Biochemist: A lone arginine stands out among the leucines, glutamates and glutamines of this helical site. The target is the small subunit of exodeoxyribonuclease 7 from Idiomarina, and the design is an 86-residue minibinder.

Target: MSEQQKAPSFEQALEELESLVNELEHGELPLEKSLEKFEKAIQLARTSQQQLQQAEQKVTTLMAAQEVSADKDNGDVM

Starting binder: SERELLERFLELLKILRADTQELVRLSNSLIGALQAYLAAIPDPGSPEAQGTRASIRSLRGDIRSYRVQIRKVRRLMARLRRMLAQ

Backbone model:
Amino acid sequence: MSEQQKAPSFEQALEELESLVNELEHGELPLEKSLEKFEKAIQLARTSQQQLQQAEQKVTTLMAAQEVSADKDNGDVM
Amino acid sequence: SERELLERFLELLKILRADTQELVRLSNSLIGALQAYLAAIPDPGSPEAQGTRASIRSLRGDIRSYRVQIRKVRRLMARLRRMLAQ
Repeated sequence: MSEQQKAPSFEQALEELESLVNELEHGELPLEKSLEKFEKAIQLARTSQQQLQQAEQKVTTLMAAQEVSADKDNGDVM
Repeated sequence: SERELLERFLELLKILRADTQELVRLSNSLIGALQAYLAAIPDPGSPEAQGTRASIRSLRGDIRSYRVQIRKVRRLMARLRRMLAQ
């Protein structure tokens, strides 16, 4: 399930927003729930940004650890 | 007012578009870091190397999805602007 934990939530939020715009074009305007859906979509996008930044930081840390890994690379200057 | 609500929706879509564009940039940056990490793995057939390649593939799929979503947001913005121009 890890491959879908981010993408389905964000895509679902965008599908809900598309539905809201369709309702607006047809003269229906569901006020308070519309605002909640826009805010949730933004929050999901920003949560995903934080996860990507953290993942990149972890990769950078792993690369630094490999460069200084002990033993057969004595004198490793990574 | 309805007009003020539509203007607020448009502003939120502008923010969402920018945030989704940032997801593309961050995903590409992570792919670059993973490619460098993959090149440093001694055994290219190892489970670690296979997992890294799978992660890169998954991020490329995410980027394609984000680009589709950016187009959808851009279309929604155009529709709202048309409604506001009436």

Structural biologist: Every structure and outcome here is computed, and none is measured. Each variant is compared with the parent, meaning the best design so far.

Biochemist: What does D19M do?

Structural biologist: Asp19, in the binder's first helix, forms a salt bridge with that arginine, target Arg46, and a backbone hydrogen bond with target Gln49. With methionine, predicted affinity falls sharply. No reliable binding arrangement emerges, probably because a neutral side chain cannot replace the charge pairing. Asp19 stays.

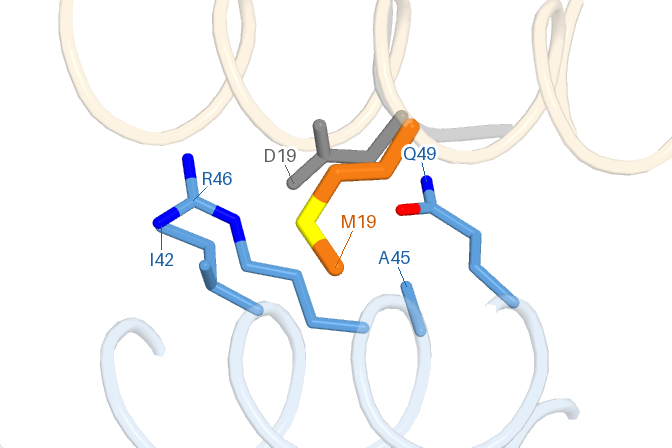
D19M laid onto the parent's pose near target Arg46 and Gln49, with the old side chain gray, the new one orange and target residues blue. In every panel, a dashed line is a polar contact in that particular model; the discussion ignores those that don't recur across predictions.

Biochemist: And L23I, a turn further along?

Structural biologist: Binder Leu23 rests against target Phe10, Ala45, Ser48 and Gln49. Computed binding is about level, so the parent stands. Isoleucine keeps only Ala45 and Ser48, which suggests that this position tolerates some loss of packing.

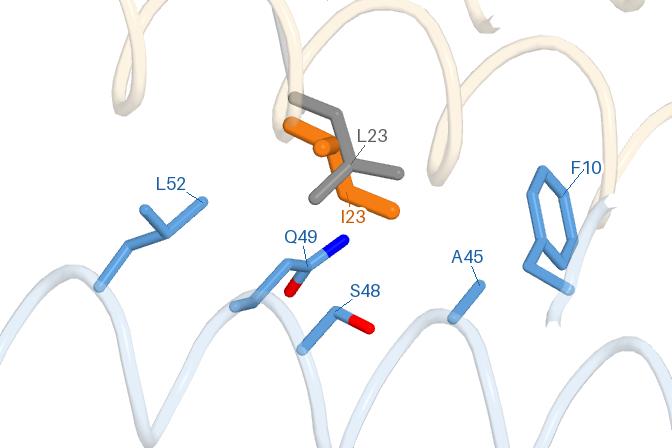
L23I with target Phe10, Ala45, Ser48 and Gln49.

Biochemist: What about L12Y, L34I and V73W together?

Structural biologist: Binder Leu12 lies against target Phe38 and Ile42, and Leu34 against target Val59, while Val73 in the second helix grazes target Leu14. The variant comes out behind in the prediction. The binder docks differently, with Tyr12 on target Phe10, Ile34 on target Leu35, and Trp73 on target Gln49 and Leu52. The larger rings may not fit the original arrangement, but no single mutation can be blamed.

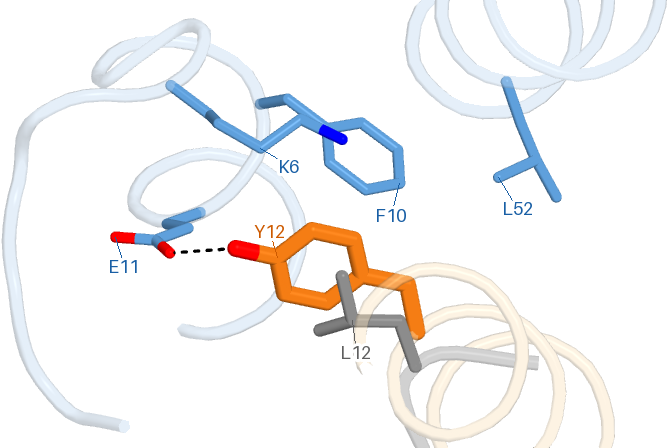
L12Y, with the parent laid onto the variant's pose, near target Phe10, Glu11 and Leu52.

Biochemist: How do F9L, Y37L and K72R fare as a set?

Structural biologist: Binder Phe9 contacts target Leu24, Ser34, Leu35 and Phe38. At the helix's other end, Tyr37 covers target Val59, Leu62, Met63 and Gln66, while binder Lys72 just reaches target Glu18. Predicted affinity hardly moves, and none is kept. Leu9 retains target Ser34, Leu35 and Phe38, Leu37 retains target Val59 and Met63, and Arg72 skims target Glu15 and Glu18. Binder Leu12 also gains target Glu39. The leucines seem to preserve enough nonpolar contact.

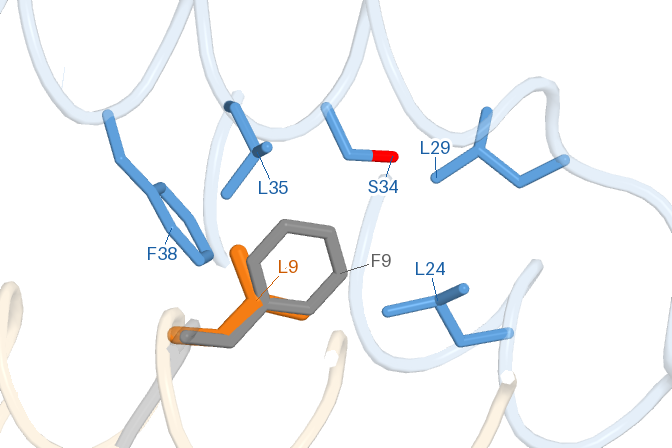
F9L with target Leu24, Ser34, Leu35 and Phe38.

Biochemist: What happens with E2D?

Structural biologist: Glu2, at the binder's tip, touches target Leu29. The mutation is computed to be roughly neutral. The shorter aspartate only brushes target Leu31, and binder Gln69 picks up target Glu11. The reach of this peripheral acid appears to matter little.

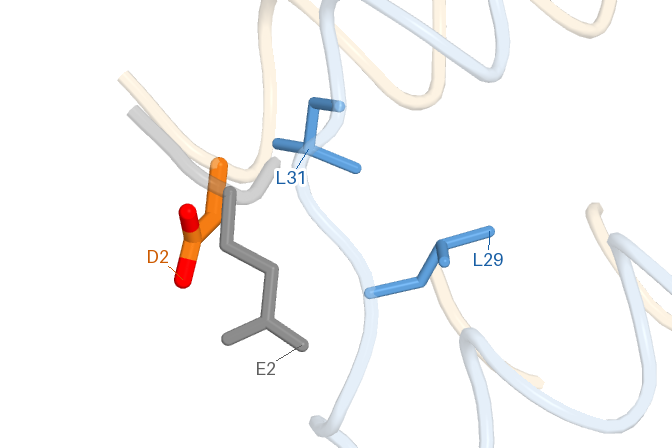
E2D with target Leu29 and Leu31.

Biochemist: And L30F?

Structural biologist: Binder Leu30 sits on target Ala55 and Glu56. Computed binding goes down. Phenylalanine keeps both and adds target Val59, and binder Gln69 again meets target Glu11, so the contacts don't explain the loss. A rigid ring may simply fit this surface less well.

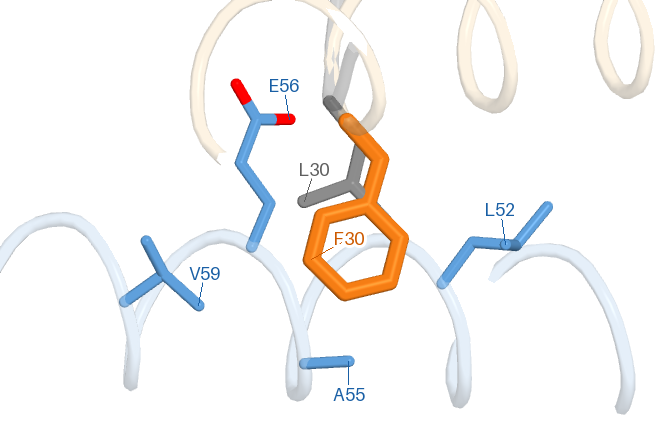
L30F with target Ala55, Glu56 and Val59.

Biochemist: What does F9L do by itself?

Structural biologist: It replaces the ring lying against target Leu24, Ser34, Leu35 and Phe38, and predicted affinity is essentially unchanged. Leucine lets go of Leu24, while binder Leu5, Leu12 and Gln69 gain target Leu35, Glu39 and Glu11, respectively. The ring looks dispensable, though the starting design remains the parent.

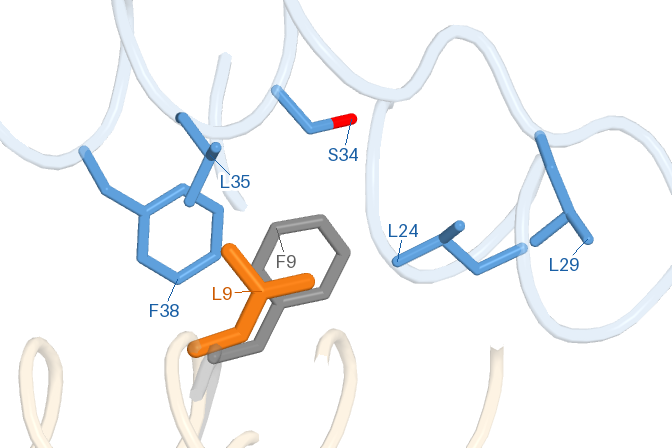
F9L beside target Leu24, Leu29, Ser34, Leu35 and Phe38.

Biochemist: How about R79L, in the second helix?

Structural biologist: Binder Arg79 hydrogen-bonds to target Asn22 and forms a salt bridge with target Glu25. The mutation is predicted to destabilize the complex. Leucine scarcely reaches target Leu24 and Glu25. Binder Arg8, Phe9 and Leu76 gain target Glu39, Leu31 and Phe38, respectively, but Leu16 loses target Phe10 and Leu14. This acidic, polar patch probably prefers a long, positive hydrogen-bond donor.

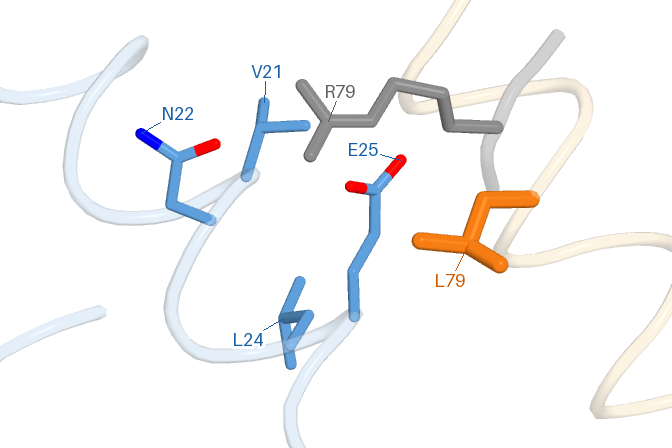
R79L with target Asn22, Leu24 and Glu25.

Biochemist: What about E22R?

Structural biologist: Binder Glu22 leans on target Gln49, a turn from binder Asp19. Reversing its charge is computed to be strongly unfavorable, and the binder can no longer be placed with confidence. Repulsion from target Arg46 is conceivable, although no direct contact supports that.

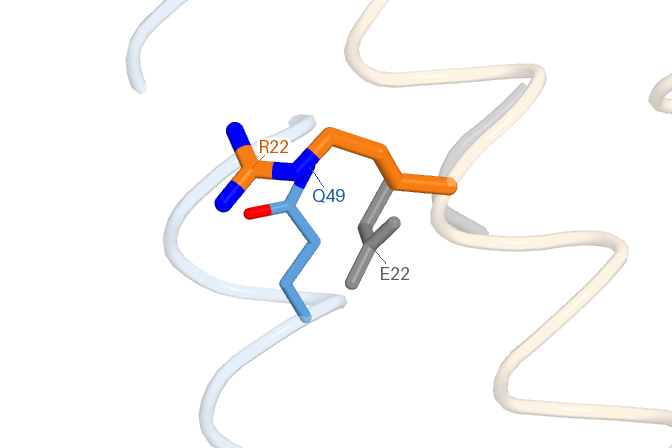
E22R laid onto the parent's pose beside target Gln49.

Biochemist: And E22L at the same position?

Structural biologist: Here the glutamate against target Gln49 becomes nonpolar. Predicted affinity falls steeply, again without a dependable pose. Charge repulsion cannot explain leucine, so both results more likely reflect loss of the acid itself. Its modest contact doesn't account for so large an effect.

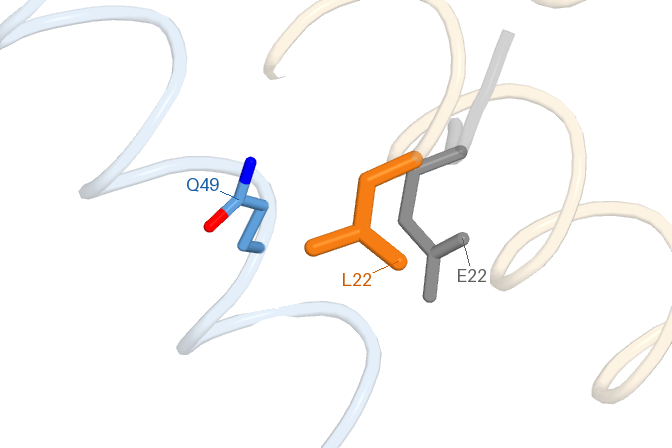
E22L beside target Gln49.

Biochemist: What does F9A give?

Structural biologist: It cuts the side chain touching target Leu24, Ser34, Leu35 and Phe38 down to a methyl group. Computed binding goes up, and this variant becomes the parent. Ala9 touches only Phe38, but binder Leu6 gains target Leu31, Leu12 gains target Leu35, and Arg8 forms a salt bridge with target Glu39. Since leucine makes no difference here, it may take a much smaller residue to let the neighbors settle against the target.

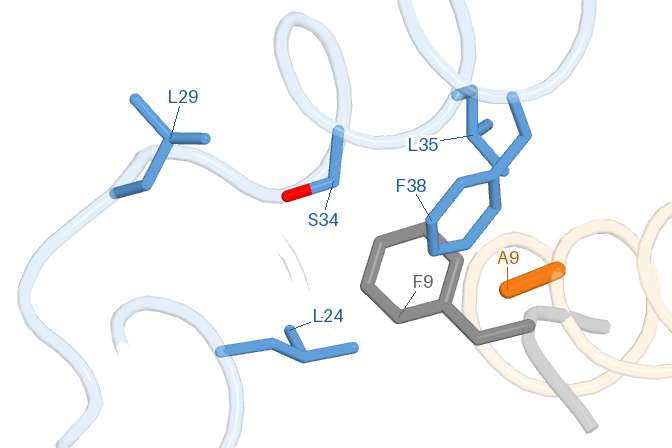
F9A with target Leu24, Ser34, Leu35 and Phe38.

Biochemist: On that parent, what about L5F, D19G and L23F?

Structural biologist: Binder Leu5 touches target Leu31 and Glu32, Asp19 engages target Arg46 and Gln49, and Leu23 meets target Phe10, Ala45, Ser48 and Gln49. This variant comes out far behind in the prediction, with no trustworthy placement. Glycine removes the salt bridge and tends to weaken helices, a plausible cause given D19M, but either phenylalanine could contribute.

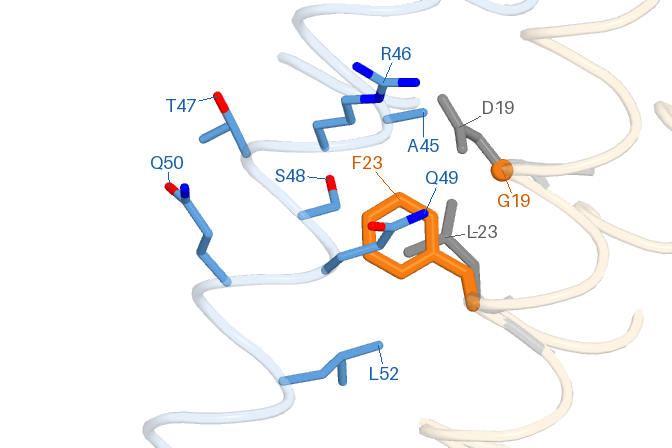
L23F and D19G laid onto the parent's pose near target Ala45, Arg46, Ser48 and Gln49.

Biochemist: And L12N, Y37A and Q69A?

Structural biologist: In this parent, Leu12 contacts target Leu35, Phe38, Glu39 and Ile42; Tyr37 contacts target Val59, Leu62 and Met63; and Gln69 contacts target Phe10 and Leu14. Predicted affinity falls. Of those partners, Asn12 keeps Phe38 and Ile42, Ala37 keeps Met63, and Ala69 keeps Leu14. Binder Met83 gains target Glu25. Thinner hydrophobic coverage is the likely cost, though this variant cannot apportion it.

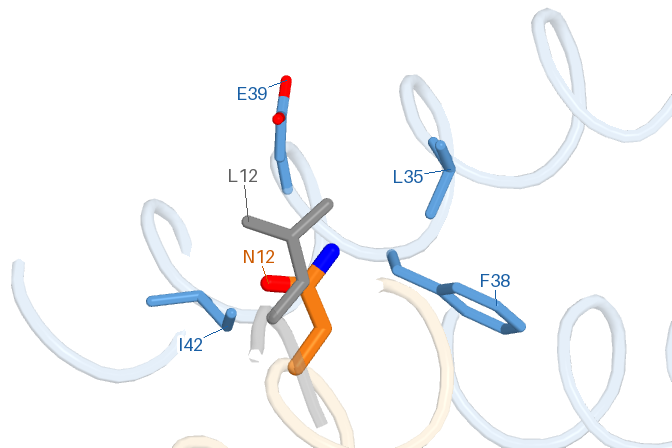
L12N with target Leu35, Phe38, Glu39 and Ile42.

Biochemist: What does Q69A do alone?

Structural biologist: It shortens the side chain on target Phe10 and Leu14, and computed binding holds about steady, so it isn't kept. Alanine still touches both, and binder Ala40 gains a backbone hydrogen bond with target Gln66. That points to L12N, Y37A or their combination as the source of the previous loss.

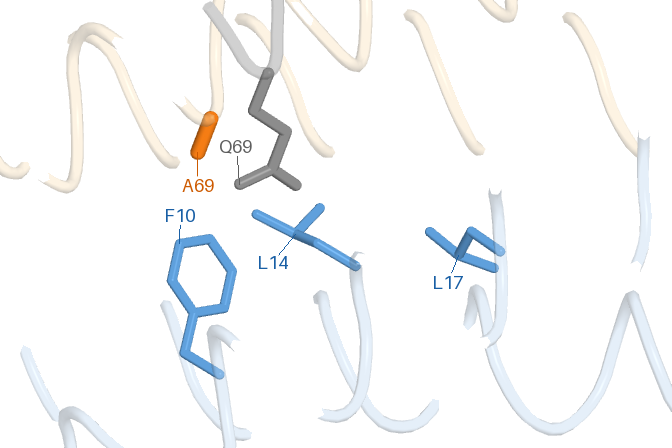
Q69A with target Phe10, Leu14 and Leu17.

Biochemist: How does D19L fare?

Structural biologist: It replaces the aspartate paired with target Arg46 and bonded to Gln49, and is predicted to destabilize the complex greatly. Leucine lies against target Ile42 and Ala45 instead, and binder Glu22 loses target Gln49. Taken with methionine, this suggests that hydrophobic packing is a poor substitute for those polar interactions.

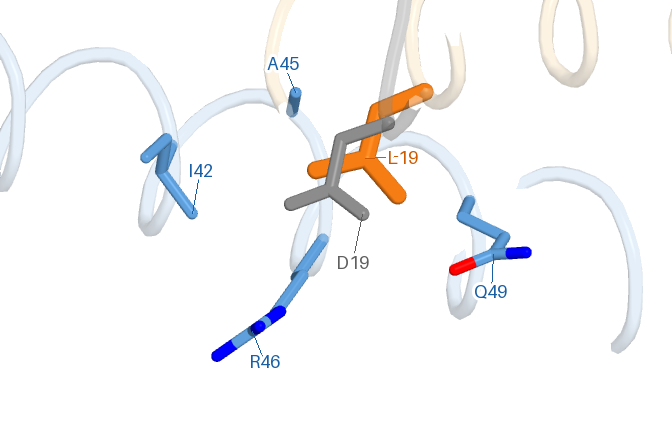
D19L with target Ile42, Ala45, Arg46 and Gln49.

Biochemist: What about L13A, Q69I and L76V?

Structural biologist: Binder Leu13 touches target Phe38, Gln69 touches target Phe10 and Leu14, and Leu76 touches target Val21. Predicted affinity rises sharply, and all three pass into the new parent. Ala13 still meets target Phe38, Ile69 lies on target Leu17, Glu18 and Val21, and Val76 reaches target Leu24, Glu25 and Phe38.

Elsewhere, target Phe38 trades binder Ala9 for Leu16, target Leu14 gains binder Asp62 and Ser65, and target Phe10 loses binder Leu23 and Tyr66. Less bulk at 13 and 76, with a nonpolar residue at 69, may let the second helix seat better, but the credit belongs to the set.

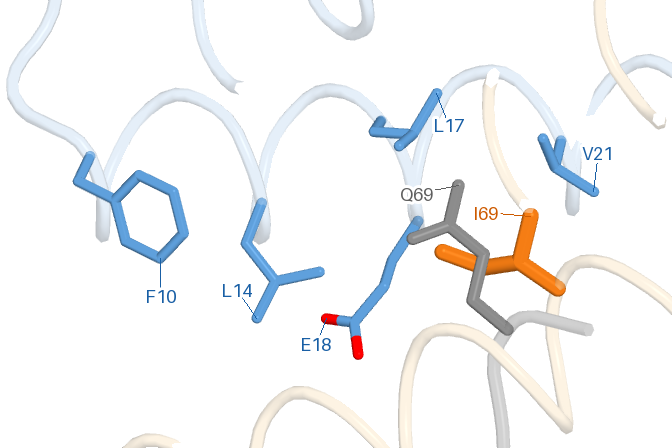
Q69I with target Phe10, Leu14, Leu17, Glu18 and Val21.

Biochemist: And L5G?

Structural biologist: Binder Leu5 rests on target Leu31 and Glu32. The variant comes out about even in the prediction, so leucine stays. Glycine makes only glancing contact with target Leu31 and Leu35, suggesting that packing at this position contributes little.

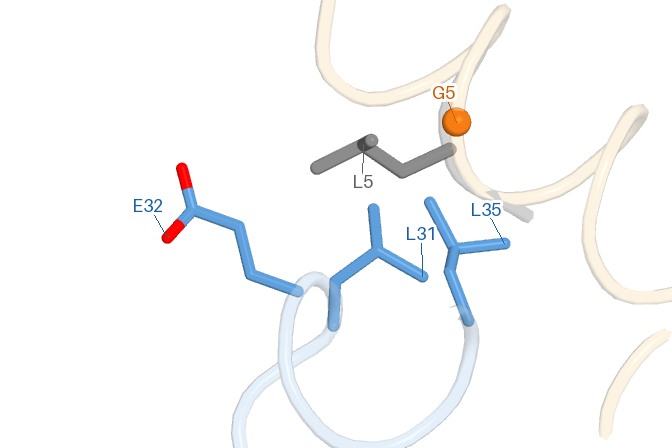
L5G with target Leu31, Glu32 and Leu35.

Biochemist: Which design is best overall?

Structural biologist: The one carrying F9A, L13A, Q69I and L76V. It comes out far ahead of the start in the prediction, with a confidently modelled interface.

Final binder: SERELLERALELAKILRADTQELVRLSNSLIGALQAYLAAIPDPGSPEAQGTRASIRSLRGDIRSYRVIIRKVRRVMARLRRMLAQ

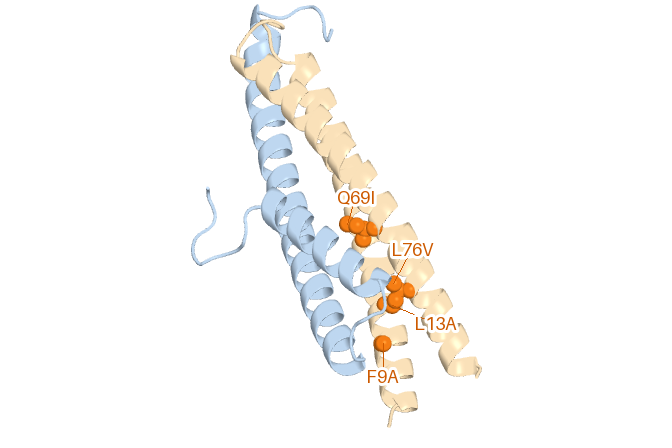
The final complex, with the target pale blue, the binder pale orange and side chains that differ from the start as orange spheres.

Biochemist: So what does this target want from a binder?

Structural biologist: The predictions favor acids at the center of the binder's first helix: Asp19 facing target Arg46, and Glu22 beside target Gln49. They also favor arginine over leucine at binder position 79, which in the final model hydrogen-bonds to the backbone of target Leu24 and Glu25.

Around these, they favor moderately sized nonpolar side chains. Binder Leu12 and Leu16 cover target Phe38 and Ile42, while Leu23, Leu26, Leu30 and Tyr37 follow the target helix from Ala45 to Met63, though Leu16 and Leu26 are supported by contacts alone. Alanine is favored at binder position 9, and Ala13, Ile69 and Val76 are favored as a group. Binder positions 2 and 5 look tolerant.

The predictions argue against removing either central acid, putting phenylalanine at 30, or stripping nonpolar contact from 12 and 37 together. Near target Phe38, they favor leaving room for the helices to fit together over adding bulk.